Biochemist: How does an antibody grip a surface that mixes acidic side chains, small polar groups and exposed phenylalanines? That is the problem on this bacterial DUF3010 domain-containing protein.

The target: MKVIAIDIDSSRVIIYAIELLDDGTISNITGDFKSITIKDDYDNSEIREFQSTIHSFFDNLNPTKIAVLKRMTKGKFAASPVSFKLEGLIQCYQNCDVQFVSPLTLNAFYKKNVSTIELQNKYQTNAARLAQYLIS

The starting Fv: VH: EVQLVQSGAEVKKPGSSVKVSCKASGYGSMLLFLHWVRQAPGQGLEWIGEINTYYLTTKYNQKFKDRATLTVDKSTSTAYMELSSLRSEDTAVYYCARRGFDYHTRPLVVWGQGTLVTVSS VL: DIQMTQSPSSVSASVGDRVTITCKASQSIDNYLAWYQQKPGKSPKLLIYKNKPANSGVPSRFSDSGSGTDFTLTISSLQPEDFATYFCQQFYSTPYTFGGGTKVEIK

Predicted structure:
């Protein structure tokens, strides 16, 4: 079972992908595609390349689950507008439905479970937490 | 960890063609924005062209436009560079190389090991 | 096409020396310049682009300066592993073009 977890922090899309093997071991299958950043979301070429790059990554792994960590849409703590533009482009992927997971759901899960995924990069912490949840 | 693995060295006669392959290896590896560059003895590096392997769009250095063809076989996830009407000055090491995934990381980040093509009678 | 003129073609140096390599573009390329290191029998390796190290693994002794047409790569204290050929490349417009290379040799 292969899963892709996505955390969007402003214009930075953070990626963590894992495979749960038949023997119960967890393999990190993210490779070198750990994040992708947009500088100008009004640039058509940059936006097209973002979409083609992330959809190609999904095609390459052929996952059973893809999930994006939800963010607030309104109020003082709302995520930036660019983050929702990038989320929409991710959601348009045709070969696997994209799930949306609340931080509250993750917090509830980790009250009862220990995070066991080793990280090389601290910025991937939320994506890695989501990935472990997805294989549970 | 990501590697681009190219086909082996080739010896060719003038007037023939060569087809060099390039395949990404490793988890999460992709060809996506692939370039071809050659290095002839006594000359520097020379850009041949690029292919976007998702949209299958190509750009060529005008010097090679009539002789070079960049393709992808989706069934094997393998990119190819074919150079026709070979001459002795085409003797070079041919590289595939991938730019960064970020739009702004345009330089060539991952390089294949190179394929020596020798053109001699 | 944008021509890249790189000098010197070779330099002999000792461990600990400061080495400076220059690259000149035939027209402005802003800061869209990359530097590669190539060891014998190996593929080029990206060191610097847009005046920044390519990654955190690039030693701090490598730096560059310049914008527009004139660029300089500096190795502040040459190490044994730095004996290689260095290339500049413009990535401002296609066709992408490279300098002729600078071979840094042990004295």
């Amino acid at each position: 079972m292969k899963v892709i977890a996505i955390d969007i922090d402003s214009s930075r899309v953070i990626i963590y992908a894992i495979e749960l093997l038949d023997d119960g071991t967890i393999s990190n299958i993210t490779g070198d595609f750990k994040s992708i950043t947009i500088k100008d979301d009004y640039d058509n070429s940059e936006i097209r390349e973002f979409q083609s790059t992330i959809h190609s990554f999904f095609d390459n792994l052929n996952p059973t689950k893809i999930a994006v960590l939800k963010r607030m849409t309104k109020g003082k703590f709302a995520a930036s507008p660019v983050s929702f533009k990038l989320e929409g482009l991710i959601q348009c992927y045709q070969n696997c439905d994209v799930q949306f997971v609340s931080p509250l759901t993750l917090n509830a899960f980790y009250k009862k479970n220990v995070s066991t995924i080793e990280l090389q990069n601290k910025y991937q912490t939320n994506a890695a937490r989501l990935a472990q949840y997805l294989i549970s | 960890e990501v590697q681009l693995v190219q086909s082996g060295a080739e010896v060719k006669k003038p007037g023939s063609s060569v087809k060099v392959s390039c395949k990404a290896s490793g988890y999460g590896s992709m060809l996506l924005f692939l370039h071809w560059v050659r290095q002839a003895p006594g000359q520097g590096l020379e850009w041949i062209g690029e292919i976007n392997t998702y949209y299958l769009t190509t750009k060529y250095n005008q010097k090679f436009k009539d002789r070079a063809t960049l393709t992808v076989d989706k069934s094997t996830s393998t990119a190819y560079m074919e150079l026709s009407s070979l001459r002795s000055e085409d003797t070079a090491v041919y590289y595939c190389a991938r730019r960064g995934f970020d739009y702004h990381t345009r330089p060539l980040v991952v390089w294949g090991q190179g394929t020596l093509v020798t053109v001699s009678s | 096409d944008i021509q890249m003129t790189q000098s010197p073609s070779s330099v002999s140096a000792s461990v600990g020396d400061r080495v400076t390599i220059t690259c000149k573009a035939s027209q402005s390329i802003d800061n869209y310049l990359a530097w590669y290191q190539q060891k014998p029998g190996k593929s080029p390796k990206l060191l610097i682009y847009k005046n920044k190290p390519a990654n955190s693994g690039v030693p701090s002794r490598f730096s560059d300066s310049g914008s527009g047409t004139d660029f300089t790569l500096t190795i502040s204290s040459l190490q044994p592993e730095d004996f290689a050929t260095y290339f500049c490349q413009q990535f401002y417009s296609t066709p992408y073009t490279f300098g002729g290379g600078t071979k840094v040799e042990i004295k």

Structural biologist: The structures are modeled, so every effect on binding is a prediction. Binder residues carry HC or LC, for heavy or light chain, and all others are the target's. Numbering is sequential along each chain.

Biochemist: Round one pairs HC S29N with HC H104V. The serine's backbone hydrogen-bonds to N60; the histidine touches K39 and hydrogen-bonds to E46. Is affinity likely to rise or fall?

Structural biologist: Likely to fall, so the starting design stays. The asparagine bonds to D32's backbone, while valine keeps only the K39 contact. Losing the bond to E46 may be the cost.

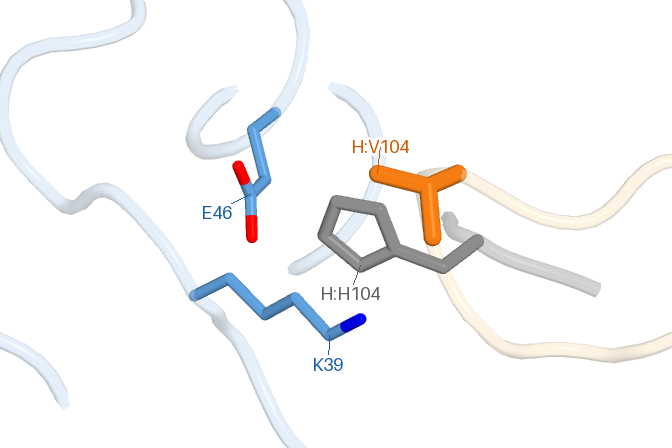
HC H104V near K39 and E46, with the old side chain gray, the new one orange and target residues blue. Only one of the repeated predictions is pictured each time, with dashes for its possible hydrogen bonds; the text goes by what most predictions agree on, which may be fewer bonds.

Biochemist: Round two combines HC S29N with HC P107A, replacing a proline that has no stable target contact. Upgrade or downgrade?

Structural biologist: A predicted upgrade, and both carry forward. The asparagine again bonds to D32's backbone, HC G28's backbone takes over N60, HC Y27 bonds to K2, and HC D102 settles against T37. The loops may sit better, though neither substitution is tested alone.

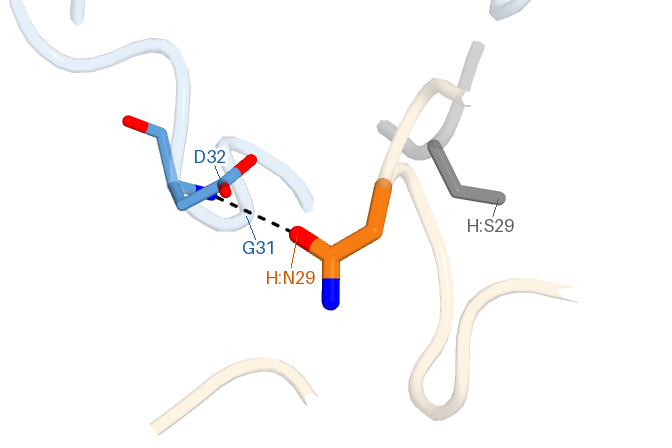
HC S29N beside target G31 and D32.

Biochemist: Do HC N29S and HC M30I make a better binder? The asparagine holds D32's backbone, and the methionine nestles among F33, S56, F57 and N60.

Structural biologist: No, a worse one is predicted. Serine only grazes N60, isoleucine keeps just F57 and N60, and the HC Y27 and HC G28 bonds disappear. A shorter, branched side chain may fill this patch less well.

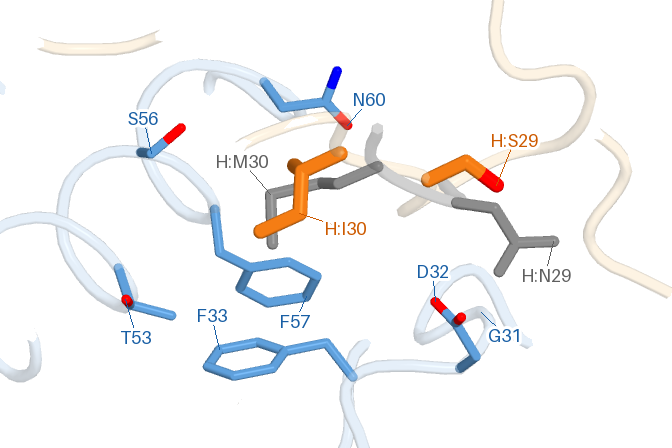
HC M30I and HC N29S with target G31, D32, F33, T53, S56, F57 and N60.

Biochemist: Do HC Y54F and HC D102I improve affinity? Here the tyrosine touches S56 and hydrogen-bonds to D59, while the aspartate bonds to T37's backbone.

Structural biologist: No, predicted affinity drops sharply. The complex cannot be modeled reliably, so new contacts are unknown. Both substitutions remove hydrogen-bonding groups, which could explain the loss.

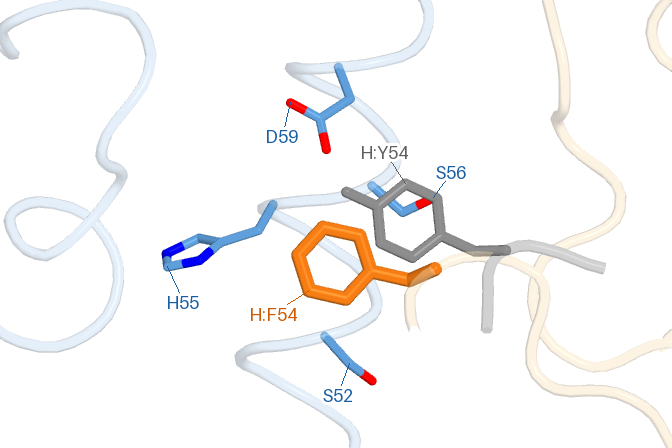
HC Y54F with target S52, H55, S56 and D59.

Biochemist: What would you expect from HC N52S with LC K52E? Neither original residue consistently touches the target.

Structural biologist: Expect stronger binding, probably; this becomes the best design so far. Neither replacement makes a lasting contact either, so the contacts leave the gain unexplained.

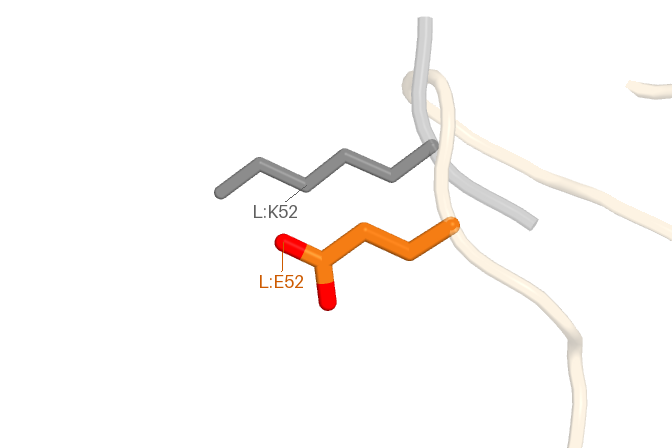
LC K52E, with no target residue near enough to draw.

Biochemist: Next come HC F33K and HC R98K. The phenylalanine rests against E49, and the arginine forms a salt bridge with D32. Is this variant likely to gain or lose affinity?

Structural biologist: Likely to lose a great deal, although the lysines form salt bridges with E49 and D32, respectively. Perhaps charge pairing cannot replace an aromatic surface or arginine's broad hydrogen-bonding group.

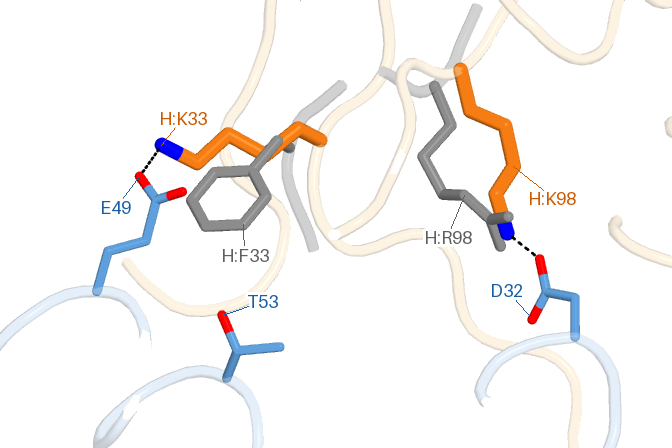
HC F33K and HC R98K with target D32, E49 and T53.

Biochemist: HC Y54F and HC Y55W replace tyrosines that both now lie against S52. Is that an upgrade or a downgrade?

Structural biologist: Neither; the prediction is a sideways move, and it isn't kept. Phenylalanine still touches S52, while tryptophan hydrogen-bonds to it and reaches R48 and E49. Extra contact need not help. This tolerance also casts suspicion on HC D102I in round four.

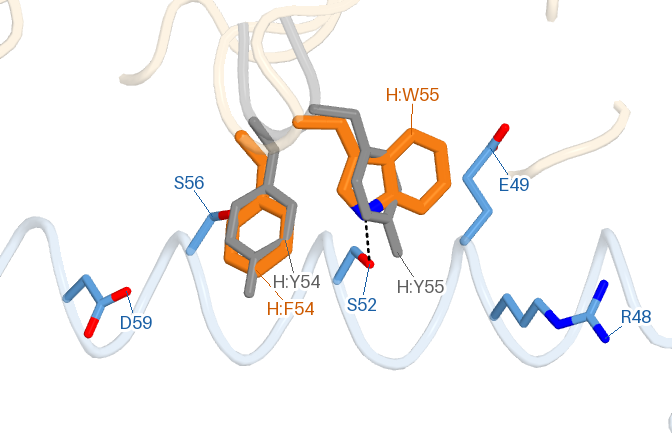
HC Y55W and HC Y54F with target R48, E49, S52, S56 and D59.

Biochemist: HC N29A and HC L32P change the residues meeting D32's backbone and T53. Do they make a better binder?

Structural biologist: No, the modeled binder is worse. Alanine merely brushes N60, proline loses touch with T53, and HC Y27's bond to K2 goes. As in round three, removing the asparagine may unsettle the loop, though proline could too.

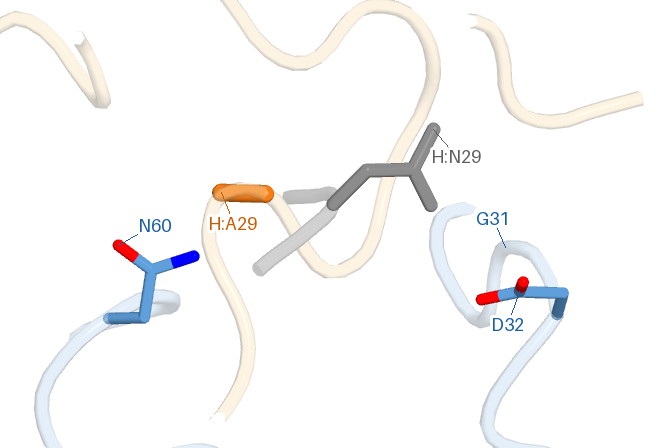
HC N29A with target G31, D32 and N60.

Biochemist: Does affinity improve with HC Y55I and HC R99H? The tyrosine contacts S52, and the arginine pairs with E49.

Structural biologist: No, computed affinity falls steeply, with no dependable binding arrangement. Histidine is shorter and mostly neutral, so it probably cannot sustain that salt bridge. Losing the tyrosine ring may also matter.

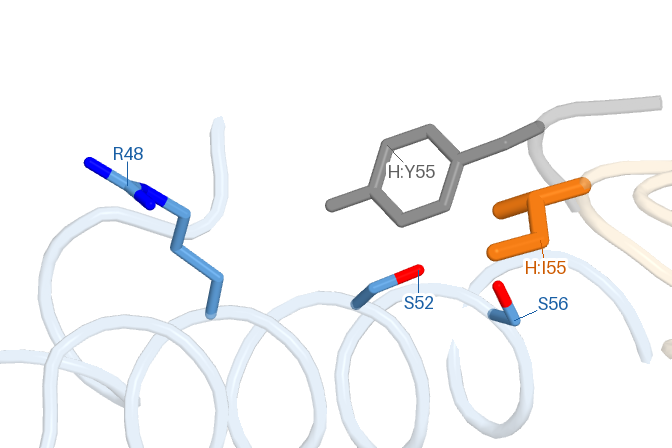
HC Y55I with target R48, S52 and S56.

Biochemist: What should I expect from HC L32P with HC F101P? The leucine touches T53, and the phenylalanine lies against D32 and F33.

Structural biologist: Expect much weaker binding. The antibody's placement becomes too uncertain to read contacts. Prolines restrict the backbone and remove its amide hydrogens, so both loops might distort while also losing packing surface.

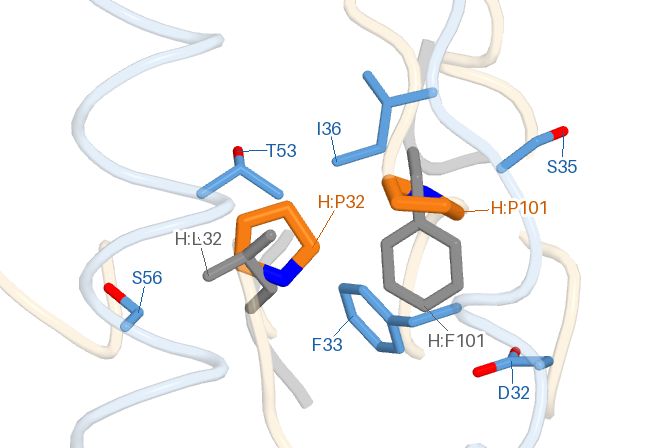
HC F101P and HC L32P with target D32, F33, S35, I36, T53 and S56.

Biochemist: HC F101M and HC D102H replace that same ring and the aspartate bonded to T37's backbone. A likely gain or loss?

Structural biologist: A large predicted loss, again without a trustworthy complex. This stretch may need a flat ring followed by a compact hydrogen-bond acceptor, but their contributions aren't separated.

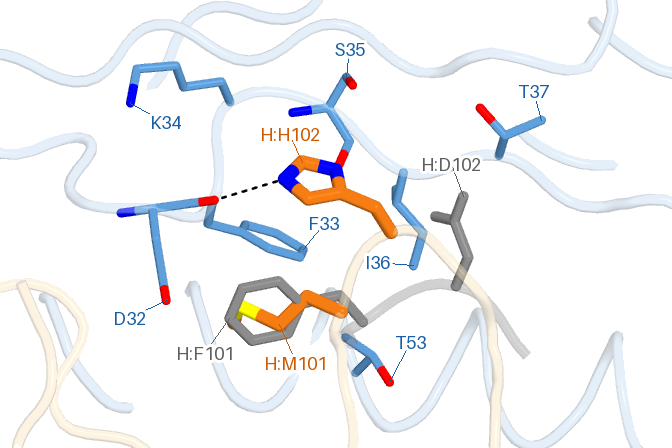
HC F101M and HC D102H with target D32, F33, K34, S35, I36, T37 and T53.

Biochemist: HC M30W and HC R98N change the methionine on the F33 and F57 patch and the arginine paired with D32. Upgrade or downgrade?

Structural biologist: A severe downgrade is predicted, and no convincing fit emerges. Tryptophan may be too bulky for the patch, and asparagine lacks arginine's reach and charge.

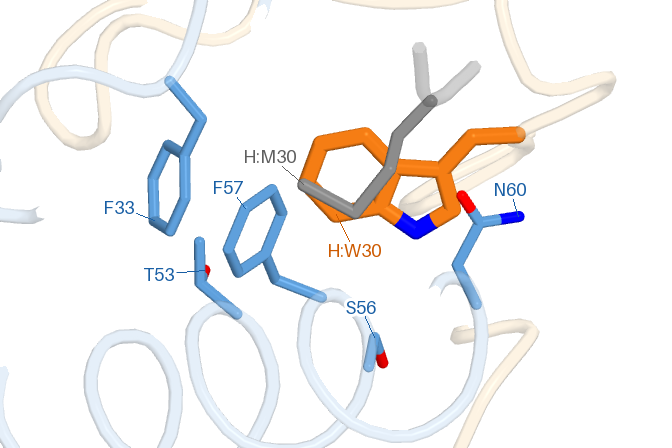
HC M30W with target F33, T53, S56, F57 and N60.

Biochemist: Is the binder better with HC G28S and HC R106G? The glycine's backbone bonds to N60, and the arginine forms a salt bridge with E49.

Structural biologist: No, it is predicted to be far worse. Serine only skims the surface around N60, and the salt bridge vanishes. HC Y27 loses its bond to K2, and HC H104 its K39 contact and E46 bond. New packing elsewhere, against S56 and T53, apparently cannot repay those losses.

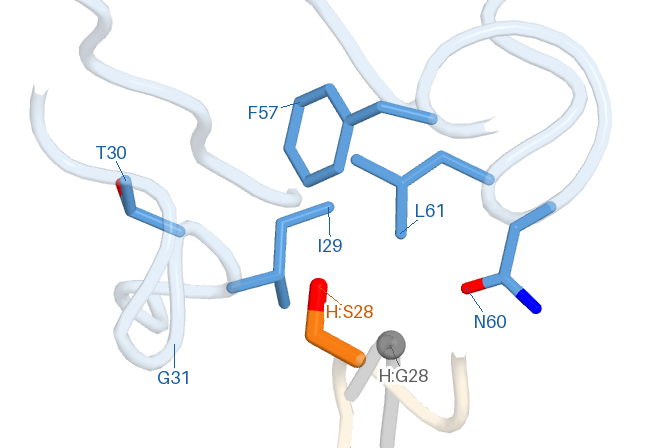
HC G28S with target I29, T30, G31, F57, N60 and L61.

Biochemist: Do HC L32I and LC Y96W improve affinity? The leucine touches T53; the tyrosine has no regular target partner.

Structural biologist: Yes, predicted affinity improves, and both are kept. Isoleucine lightly brushes T53 and S56, tryptophan makes no persistent contact, and HC F33 now reaches T53. The benefit may be indirect, through repacking of the binder.

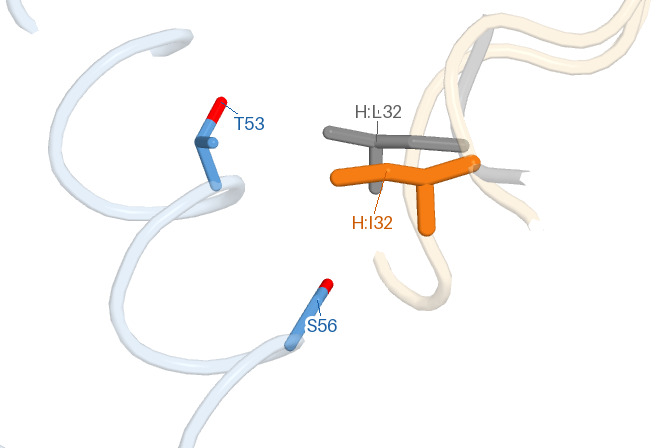
HC L32I with target T53 and S56.

Biochemist: Which design comes out best overall?

Structural biologist: That one, carrying HC S29N, HC L32I, HC N52S, HC P107A, LC K52E and LC Y96W. It is predicted to bind far better than the start, with a confidently modeled interface.

Its sequence: VH: EVQLVQSGAEVKKPGSSVKVSCKASGYGNMLIFLHWVRQAPGQGLEWIGEISTYYLTTKYNQKFKDRATLTVDKSTSTAYMELSSLRSEDTAVYYCARRGFDYHTRALVVWGQGTLVTVSS VL: DIQMTQSPSSVSASVGDRVTITCKASQSIDNYLAWYQQKPGKSPKLLIYKNEPANSGVPSRFSDSGSGTDFTLTISSLQPEDFATYFCQQFYSTPWTFGGGTKVEIK

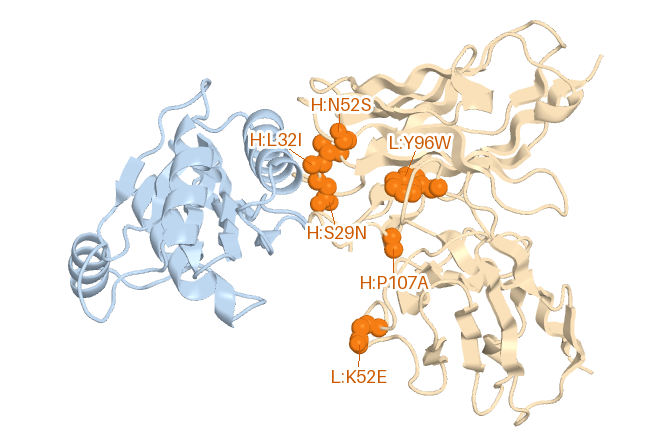
The final complex, with the target pale blue, the binder pale orange and side chains that differ from the start as orange spheres.

Biochemist: So what does this target want from a binder?

Structural biologist: The predictions favor arginines facing its acids: HC R98 at D32, and HC R99 and HC R106 at E49. They favor flexible, hydrophobic HC M30 against F33 and F57, with aromatic rings at HC F33 and HC F101. Hydrogen bonds complete the fit: HC G28 to N60, HC N29 and HC D102 to the target's backbone, and HC H104 to E46. HC Y54 and HC Y55 appear to tolerate other aromatics.

Since substitutions come in pairs, these individual preferences are inferences. They argue against shortening the arginines, stripping those hydrogen-bonding groups, or putting proline in place of residues that touch the target.